User: A phenylalanine on a helix, surrounded by loops, marks the site on this bacterial EVE domain-containing protein.

Target: MAYWLVKSEPSAWSWQQQVAKGAKGEAWTGVRNFTARQNLVAMKKGDQAFFYHSNEGKEIVGIAEIIREAYPDPTDKTGRFVCVDIKADKPLKTPVTIAAVKADKRLADMALVKYSRLSVQPVTPAEWKMVCKMGGL

Starting nanobody: QLQLVESGGGLVQAGGSLRLSCTASGSTDNMGWFRQGPGKEREFVAYIDIEVGKTYYADSVKGRFTISRDNAKNTLYLQMNSLKSEDTAVYYCAAFRDGHSPPEEVWGKGTRVTVSS

A model of the two together, with the target as the first chain:
Amino acid sequence: MAYWLVKSEPSAWSWQQQVAKGAKGEAWTGVRNFTARQNLVAMKKGDQAFFYHSNEGKEIVGIAEIIREAYPDPTDKTGRFVCVDIKADKPLKTPVTIAAVKADKRLADMALVKYSRLSVQPVTPAEWKMVCKMGGL
Amino acid sequence: QLQLVESGGGLVQAGGSLRLSCTASGSTDNMGWFRQGPGKEREFVAYIDIEVGKTYYADSVKGRFTISRDNAKNTLYLQMNSLKSEDTAVYYCAAFRDGHSPPEEVWGKGTRVTVSS
């Protein structure tokens, strides 16, 4: 099992909207960074991802599950980008802000800290455990 | 209103070299080159992720083309060596916004490269 983080602007697609999709989930379209693309390609069904509210929120609010492995992104006319499908698994009891993550030296190497514009990122098992504890899980 | 302006295209003999430039009117972190040959669909050539520091190439150009960026000048380059007739195309610079949201893409007007036998 691998751990990830995905970013979404809550004005475009919020955690609450993701939860409303239920078990059918959401096609995670719109990824246009090749590094993020390669991370999507590496995802396996059953992997887990932090759901991060970017821009207005700047906080991790929940955990999602990958329910469909990478396939061509239907919004992409170039043929080079892919999407996965995700569903909401459970919310964090306490959202974990980017400020809280940056303040913790144990998380200094986390991709969320290092790469502010990368929308799909790997999370190590150690980082996953720490952030889950910070979020009351 | 990000704008991208390509330059450096022209006529070159097979085996020759050209350097394309793309100047951006503002900062962007995800840029690439695409091309469209006569009667063909637009295809990927090269891409650079500025923040992560990685480059990506189409198999057809790997080892012959090099993408790079001068961040101070907001200028993207494509060094094209060992040019072949099949490299004849209009070359487009593109910039992308990454994230789960409606995709946002900015394209230049293109610069023409003709490789003669």
């Amino acid at each position: 099992m691998a751990y990830w983080l995905v970013k979404s602007e809550p004005s475009a697609w919020s955690w609450q909207q993701q939860v409303a999709k239920g078990a059918k989930g959401e096609a995670w379209t719109g990824v246009r960074n090749f590094t993020a693309r390669q991370n999507l390609v590496a995802m396996k069904k059953g992997d887990q991802a932090f759901f991060y509210h970017s821009n207005e929120g700047k906080e991790i609010v929940g955990i999602a599950e990958i329910i469909r492995e990478a396939y061509p992104d239907p919004t992409d006319k170039t043929g080079r980008f892919v999407c996965v499908d995700i569903k909401a698994d459970k919310p964090l009891k306490t959202p974990v802000t980017i400020a809280a993550v940056k303040a913790d030296k144990r998380l200094a190497d986390m991709a969320l800290v290092k790469y502010s514009r990368l929308s799909v990122q790997p999370v190590t098992p150690a980082e996953w455990k720490m952030v889950c504890k910070m979020g009351g899980l | 209103q990000l704008q991208l302006v390509e330059s450096g295209g022209g006529l070159v003999q097979a085996g020759g070299s050209l350097r394309l430039s793309c100047t951006a009117s503002g900062s962007t972190d995800n840029m690439g080159w695409f091309r469209q040959g006569p009667g063909k669909e637009r295809e990927f050539v090269a891409y650079i992720d500025i923040e992560v520091g990685k480059t990506y190439y189409a198999d057809s150009v790997k080892g012959r083309f090099t993408i790079s960026r001068d961040n101070a000048k907001n200028t993207l380059y494509l060094q094209m060596n060992s040019l072949k007739s099949e490299d004849t195309a209009v070359y487009y610079c593109a910039a992308f916004r990454d994230g789960h949201s409606p995709p946002e893409e900015v394209w230049g007007k293109g610069t023409r490269v003709t490789v003669s036998s």

How should I read the comparisons?

Model: All structures and outcomes here are computed, not measured in an assay. Each candidate is compared with the incumbent, the best design so far. Numbering is sequential along each chain, not an antibody scheme.

User: What does V52Y/G99A, in the binder's CDR2 and CDR3 loops, do?

Model: It is predicted to bind more weakly. Y52 keeps valine's contacts with target T35 and Y115 and adds L118, while A99 finds no steady partner. These contacts don't explain the drop.

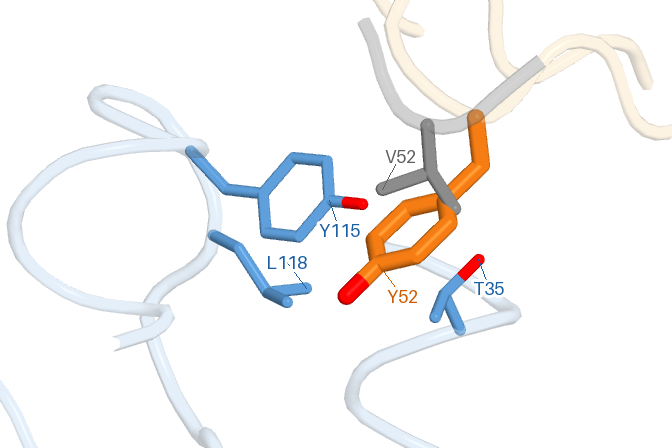
V52Y beside target T35, Y115 and L118, with the old side chain gray, the new one orange and target residues blue. These views use one predicted model apiece and draw its polar contacts as dashes; the description keeps to bonds found in a majority of the models.

User: And D49E/K54N/R97Y?

Model: It is predicted to be neutral, so the starting design stays. Binder E49 and N54 both hydrogen-bond to target T35, but position 49's bond to target N33 and position 97's salt bridge to target E9 disappear. Gains and losses may cancel.

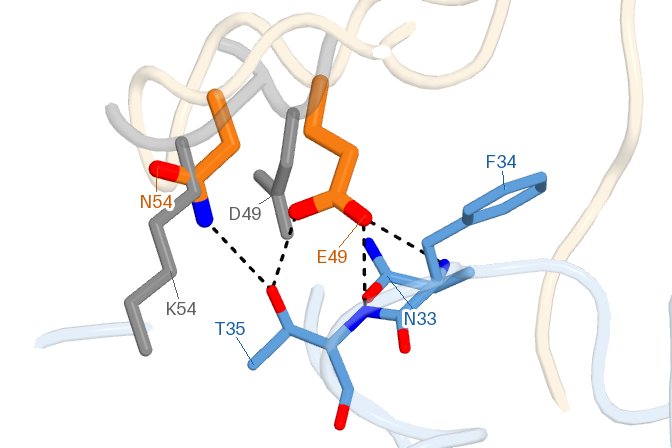
D49E/K54N with target N33, F34 and T35.

User: What about V52Y/G99A/S101P?

Model: This candidate is predicted to bind more tightly and becomes the incumbent. In a shifted pose, P101 rests against target A12, and A99 forms a backbone-to-backbone hydrogen bond with target G30. Only S101P separates it from the first candidate, so proline makes the difference here, perhaps by stiffening CDR3.

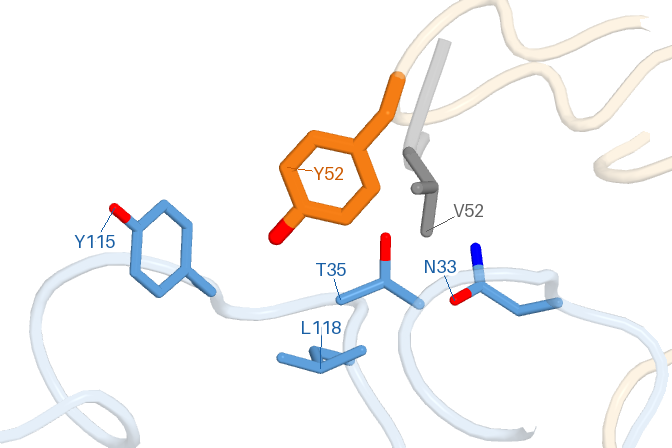
V52Y near target N33, T35, Y115 and L118, with the old binder laid onto the new pose.

User: How does D29G/I50L fare?

Model: It scores below the incumbent. Position 29, in CDR1, has no steady contact either way, and both side chains at 50 only graze target R117. The cause may be indirect, since binder F44 and Y47 lose target T78.

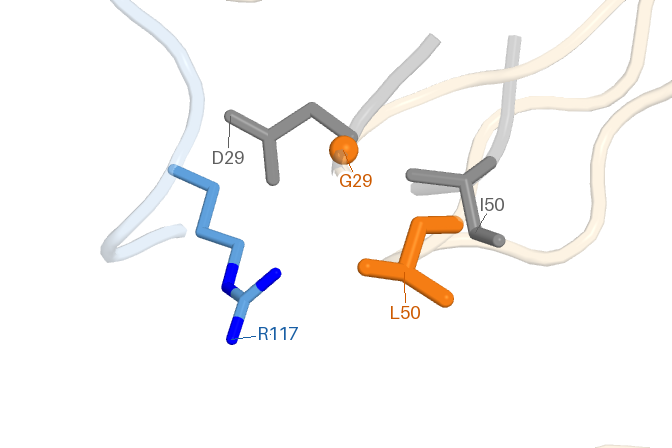
D29G/I50L with target R117.

User: And I50A/H100D/P102E?

Model: It is predicted to be severely damaging, and the binder cannot be placed reliably. H100 normally nestles among target W13, E26, W28 and T29, hydrogen-bonding to E26, which an aspartate might repel. P102's packing against target T29, G30 and T75 is also at stake, so no single replacement takes the blame.

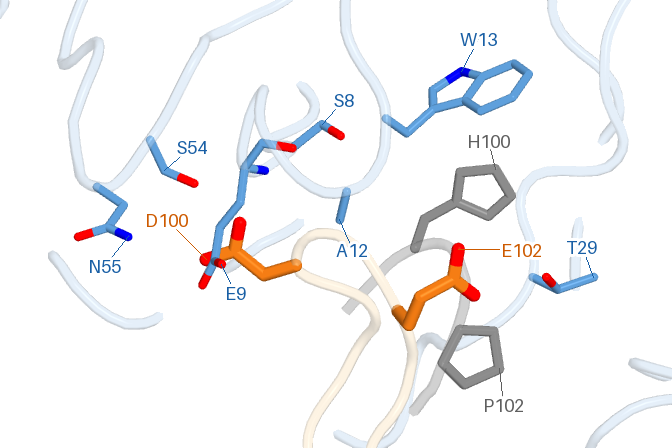
H100D/P102E laid onto the earlier pose, near target E9, A12, W13 and T29.

User: What happens with N30S/D49V?

Model: Predicted binding is much weaker. Binder N30 hydrogen-bonds to target R32's backbone, and D49 to target N33 and F34's backbone. Their replacements make only glancing contact, plausibly because serine is too short and valine's side chain cannot hydrogen-bond.

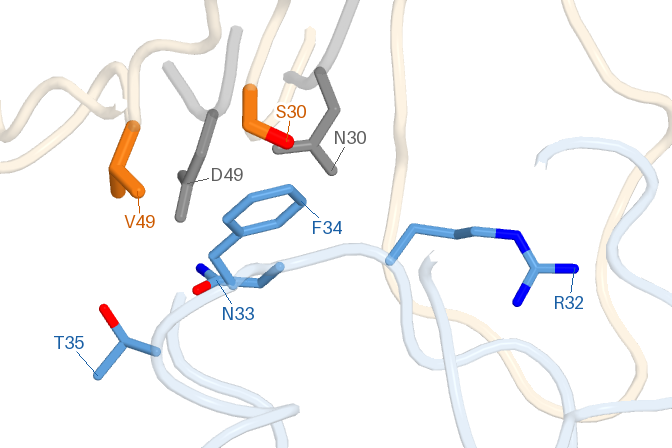
N30S/D49V beside target R32, N33, F34 and T35.

User: And E104K alone?

Model: This CDR3 charge reversal is predicted to be deleterious. Neither side chain steadily touches the target, so direct contacts offer no explanation. Elsewhere, binder F44 and Y47 again leave target T78.

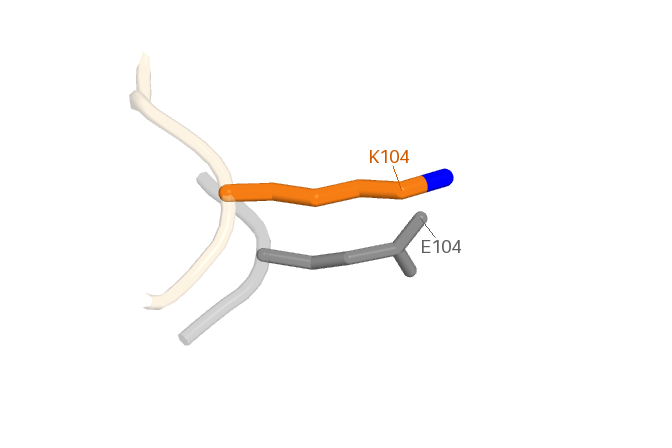
E104K, with no target residue close enough to draw.

User: What about Y56F/R97K/D98P?

Model: It scores far below the incumbent, with no dependable pose. Binder D98 ordinarily hydrogen-bonds to target S119 and the backbone of R32 and N33, which proline's side chain cannot do. That is a likely cause, but R97's salt bridge to target E9 and Y56's packing against target F34 and R80 may also suffer.

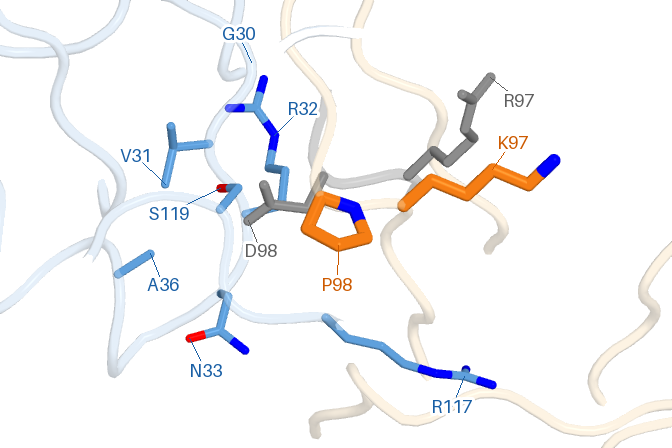
R97K/D98P near target G30, V31, R32, N33 and S119.

User: How about N30I/E51D?

Model: The pair is predicted to bind more weakly. D51 preserves the salt bridge to target R117, whereas I30 exchanges a hydrogen bond to target R32's backbone for packing against R32 and N33. Binder Y47 also loses its bond to that backbone, suggesting a cost in polar contacts.

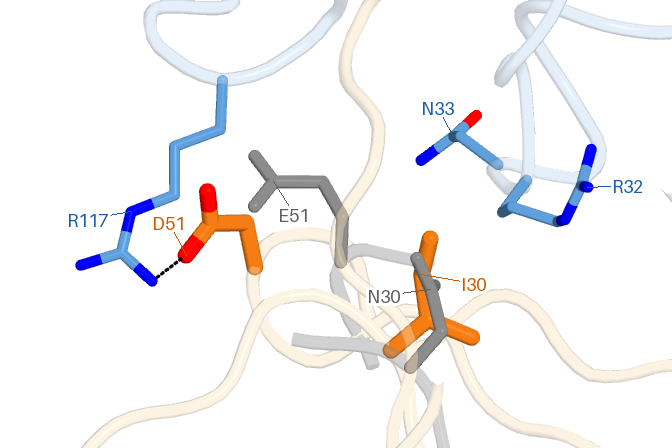
N30I/E51D with target R32, N33 and R117.

User: And Y56F/A99S/P101V?

Model: It is predicted to be strongly deleterious. The pose moves: S99 lacks the backbone bond to target G30, V101 merely brushes target A12, and F56 keeps target F34 but swaps R80 for Q38. This fits proline organizing CDR3, though the replacements aren't separated.

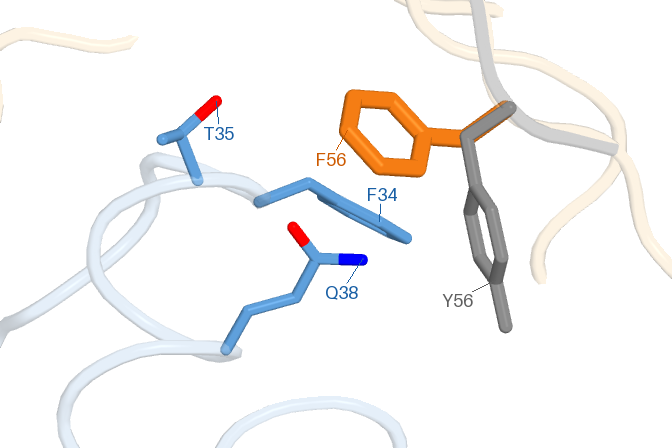
Y56F near target F34, T35 and Q38, with the old binder laid onto the new pose.

User: What does N30Q/D98V do?

Model: It is predicted to bind far more weakly, and no reliable complex emerges. Valine cannot reproduce D98's hydrogen bonds to target R32, N33 and S119. The longer glutamine at binder position 30 may also fit poorly against target R32's backbone.

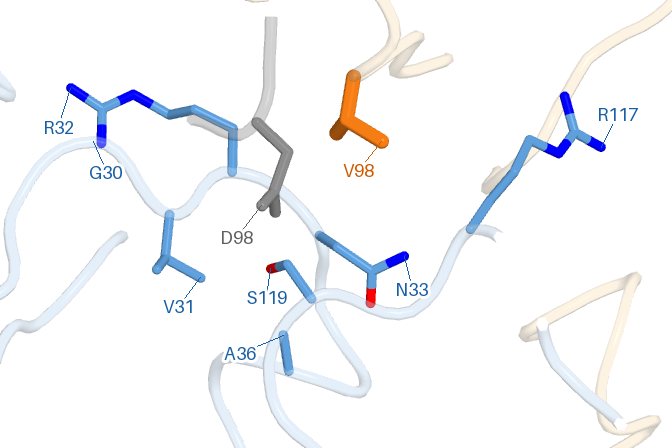
D98V among target V31, R32, N33 and S119.

User: And P102D/E105D?

Model: This pair is predicted to be advantageous and is carried forward. D102 gives up proline's contacts with target T29, G30 and T75. Binder position 105 switches its salt bridge from target K77 to R32, a partner that may suit the shorter acid.

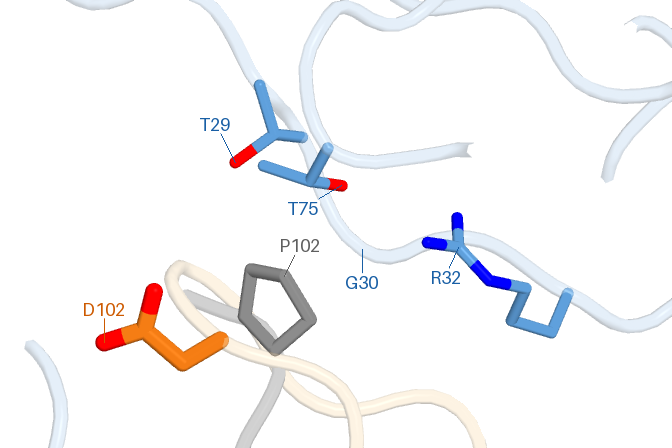
P102D near target T29, G30, R32 and T75.

User: What about E51V?

Model: It scores above the incumbent and takes its place. Valine lies against target R117 but gives up glutamate's hydrogen bonds to target S116 and R117. Binder Y52 now bonds to those two backbones, so a compact nonpolar neighbor may give the tyrosine room to take over.

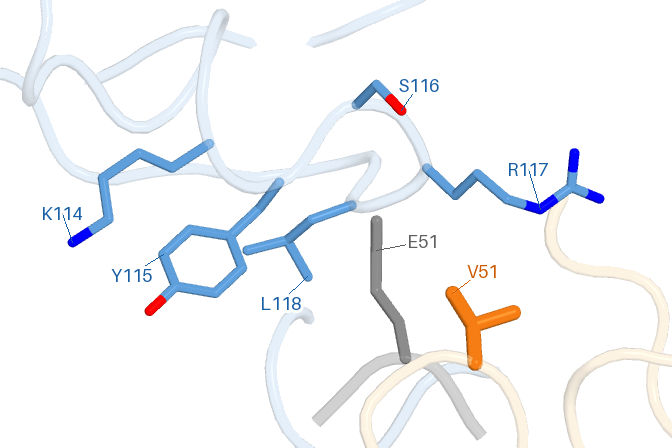
E51V beside target Y115, S116, R117 and L118.

User: How does D98Y/H100Y/P103Y fare?

Model: It is predicted to be highly damaging, leaving the pose uncertain. The incumbent has D98 bonded to target R32 and S119, H100 against target W13 and W28, and P103 against target G30 and R32. Three bulky tyrosines probably overcrowd this stretch.

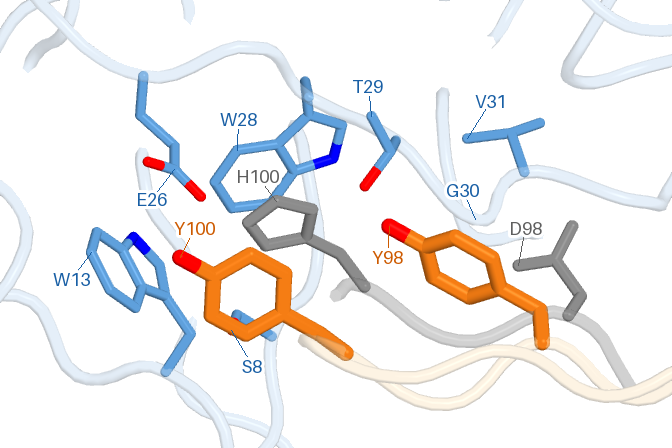
D98Y/H100Y laid onto the earlier pose, near target W13, E26, W28, T29 and V31.

User: And D102P?

Model: The reversion is predicted to bind more weakly. Proline regains target T29, G30 and T75, but binder P103 loses its packing against target G30 and R32, and D105 its packing against R32. The restored contacts seem to come at the neighbors' expense.

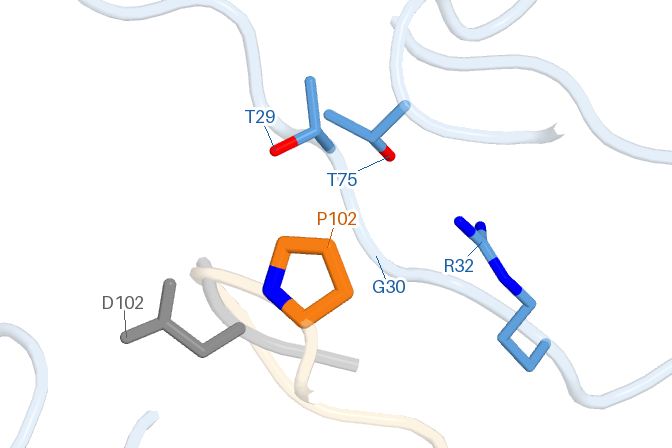
D102P with target T29, G30, R32 and T75.

User: What about K54I/D102P/P103G?

Model: This combination is predicted to be beneficial and becomes the incumbent. P102 again meets target T29, G30 and T75, and binder P101 gains target W13. G103 has no steady contact, and I54, like lysine, only skims target T35. Glycine may relax the loop enough to accommodate P102, though K54I could also contribute.

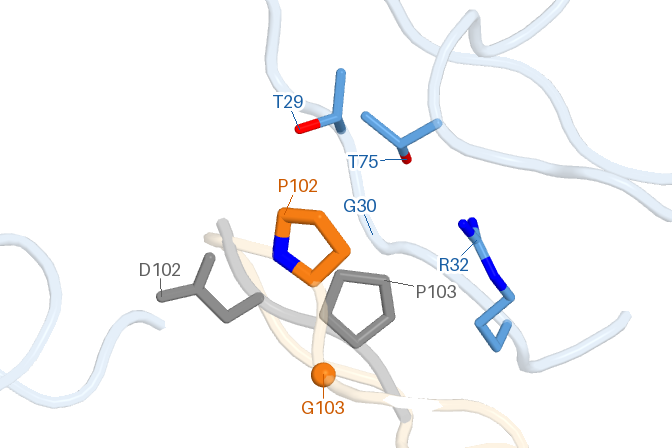
D102P/P103G beside target T29, G30, R32 and T75.

User: And D105E?

Model: It scores below the incumbent. Glutamate loses the salt bridge to target R32 while staying near the negatively charged target D76. Its extra length apparently sacrifices the attraction without escaping the repulsion.

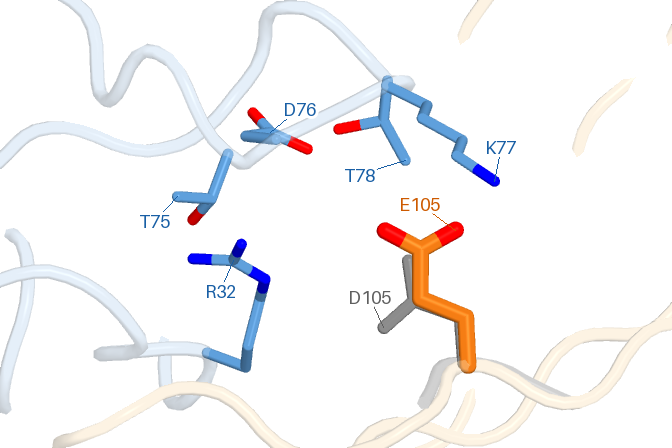
D105E near target R32, T75, D76, K77 and T78.

User: Which design comes out best overall?

Model: The one carrying E51V/V52Y/K54I/G99A/S101P/P103G/E105D, which is predicted to bind far more tightly than the start, with a confidently modelled interface.

Its sequence: QLQLVESGGGLVQAGGSLRLSCTASGSTDNMGWFRQGPGKEREFVAYIDIVYGITYYADSVKGRFTISRDNAKNTLYLQMNSLKSEDTAVYYCAAFRDAHPPGEDVWGKGTRVTVSS

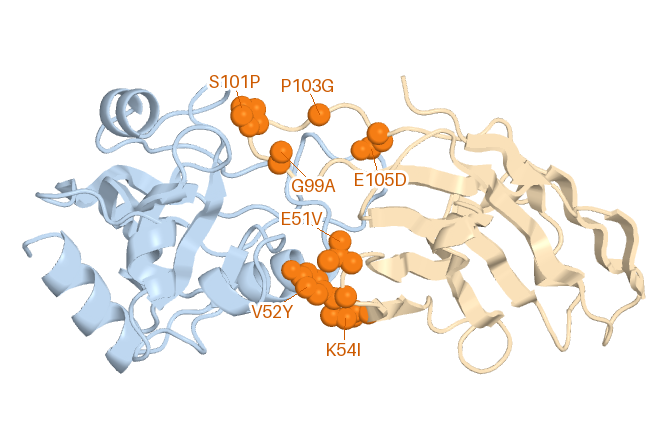
The whole final complex, with the target pale blue, the binder pale orange and side chains that differ from the start as orange spheres.

User: So what does this target want from a binder?

Model: The predictions favor a polar core: binder N30, D49 and D98 hydrogen-bonding around target N33, and H100 against target W13, E26 and W28. Binder aromatics F44, Y47 and Y56 surround target F34. Binder D29, R97 and D105 form salt bridges with target R117, E9 and R32 respectively, with aspartate preferred over glutamate at 105.

They also favor a small hydrophobic V51 beside Y52 at target R117, and P101 against target A12 and W13. P102 is favored in the company of G103 and I54, but not when restored alone.

The predictions argue against lysine at binder position 104 and against combinations that replace N30, D98 or H100 or make position 49 nonpolar, although none of those combinations isolates a single culprit.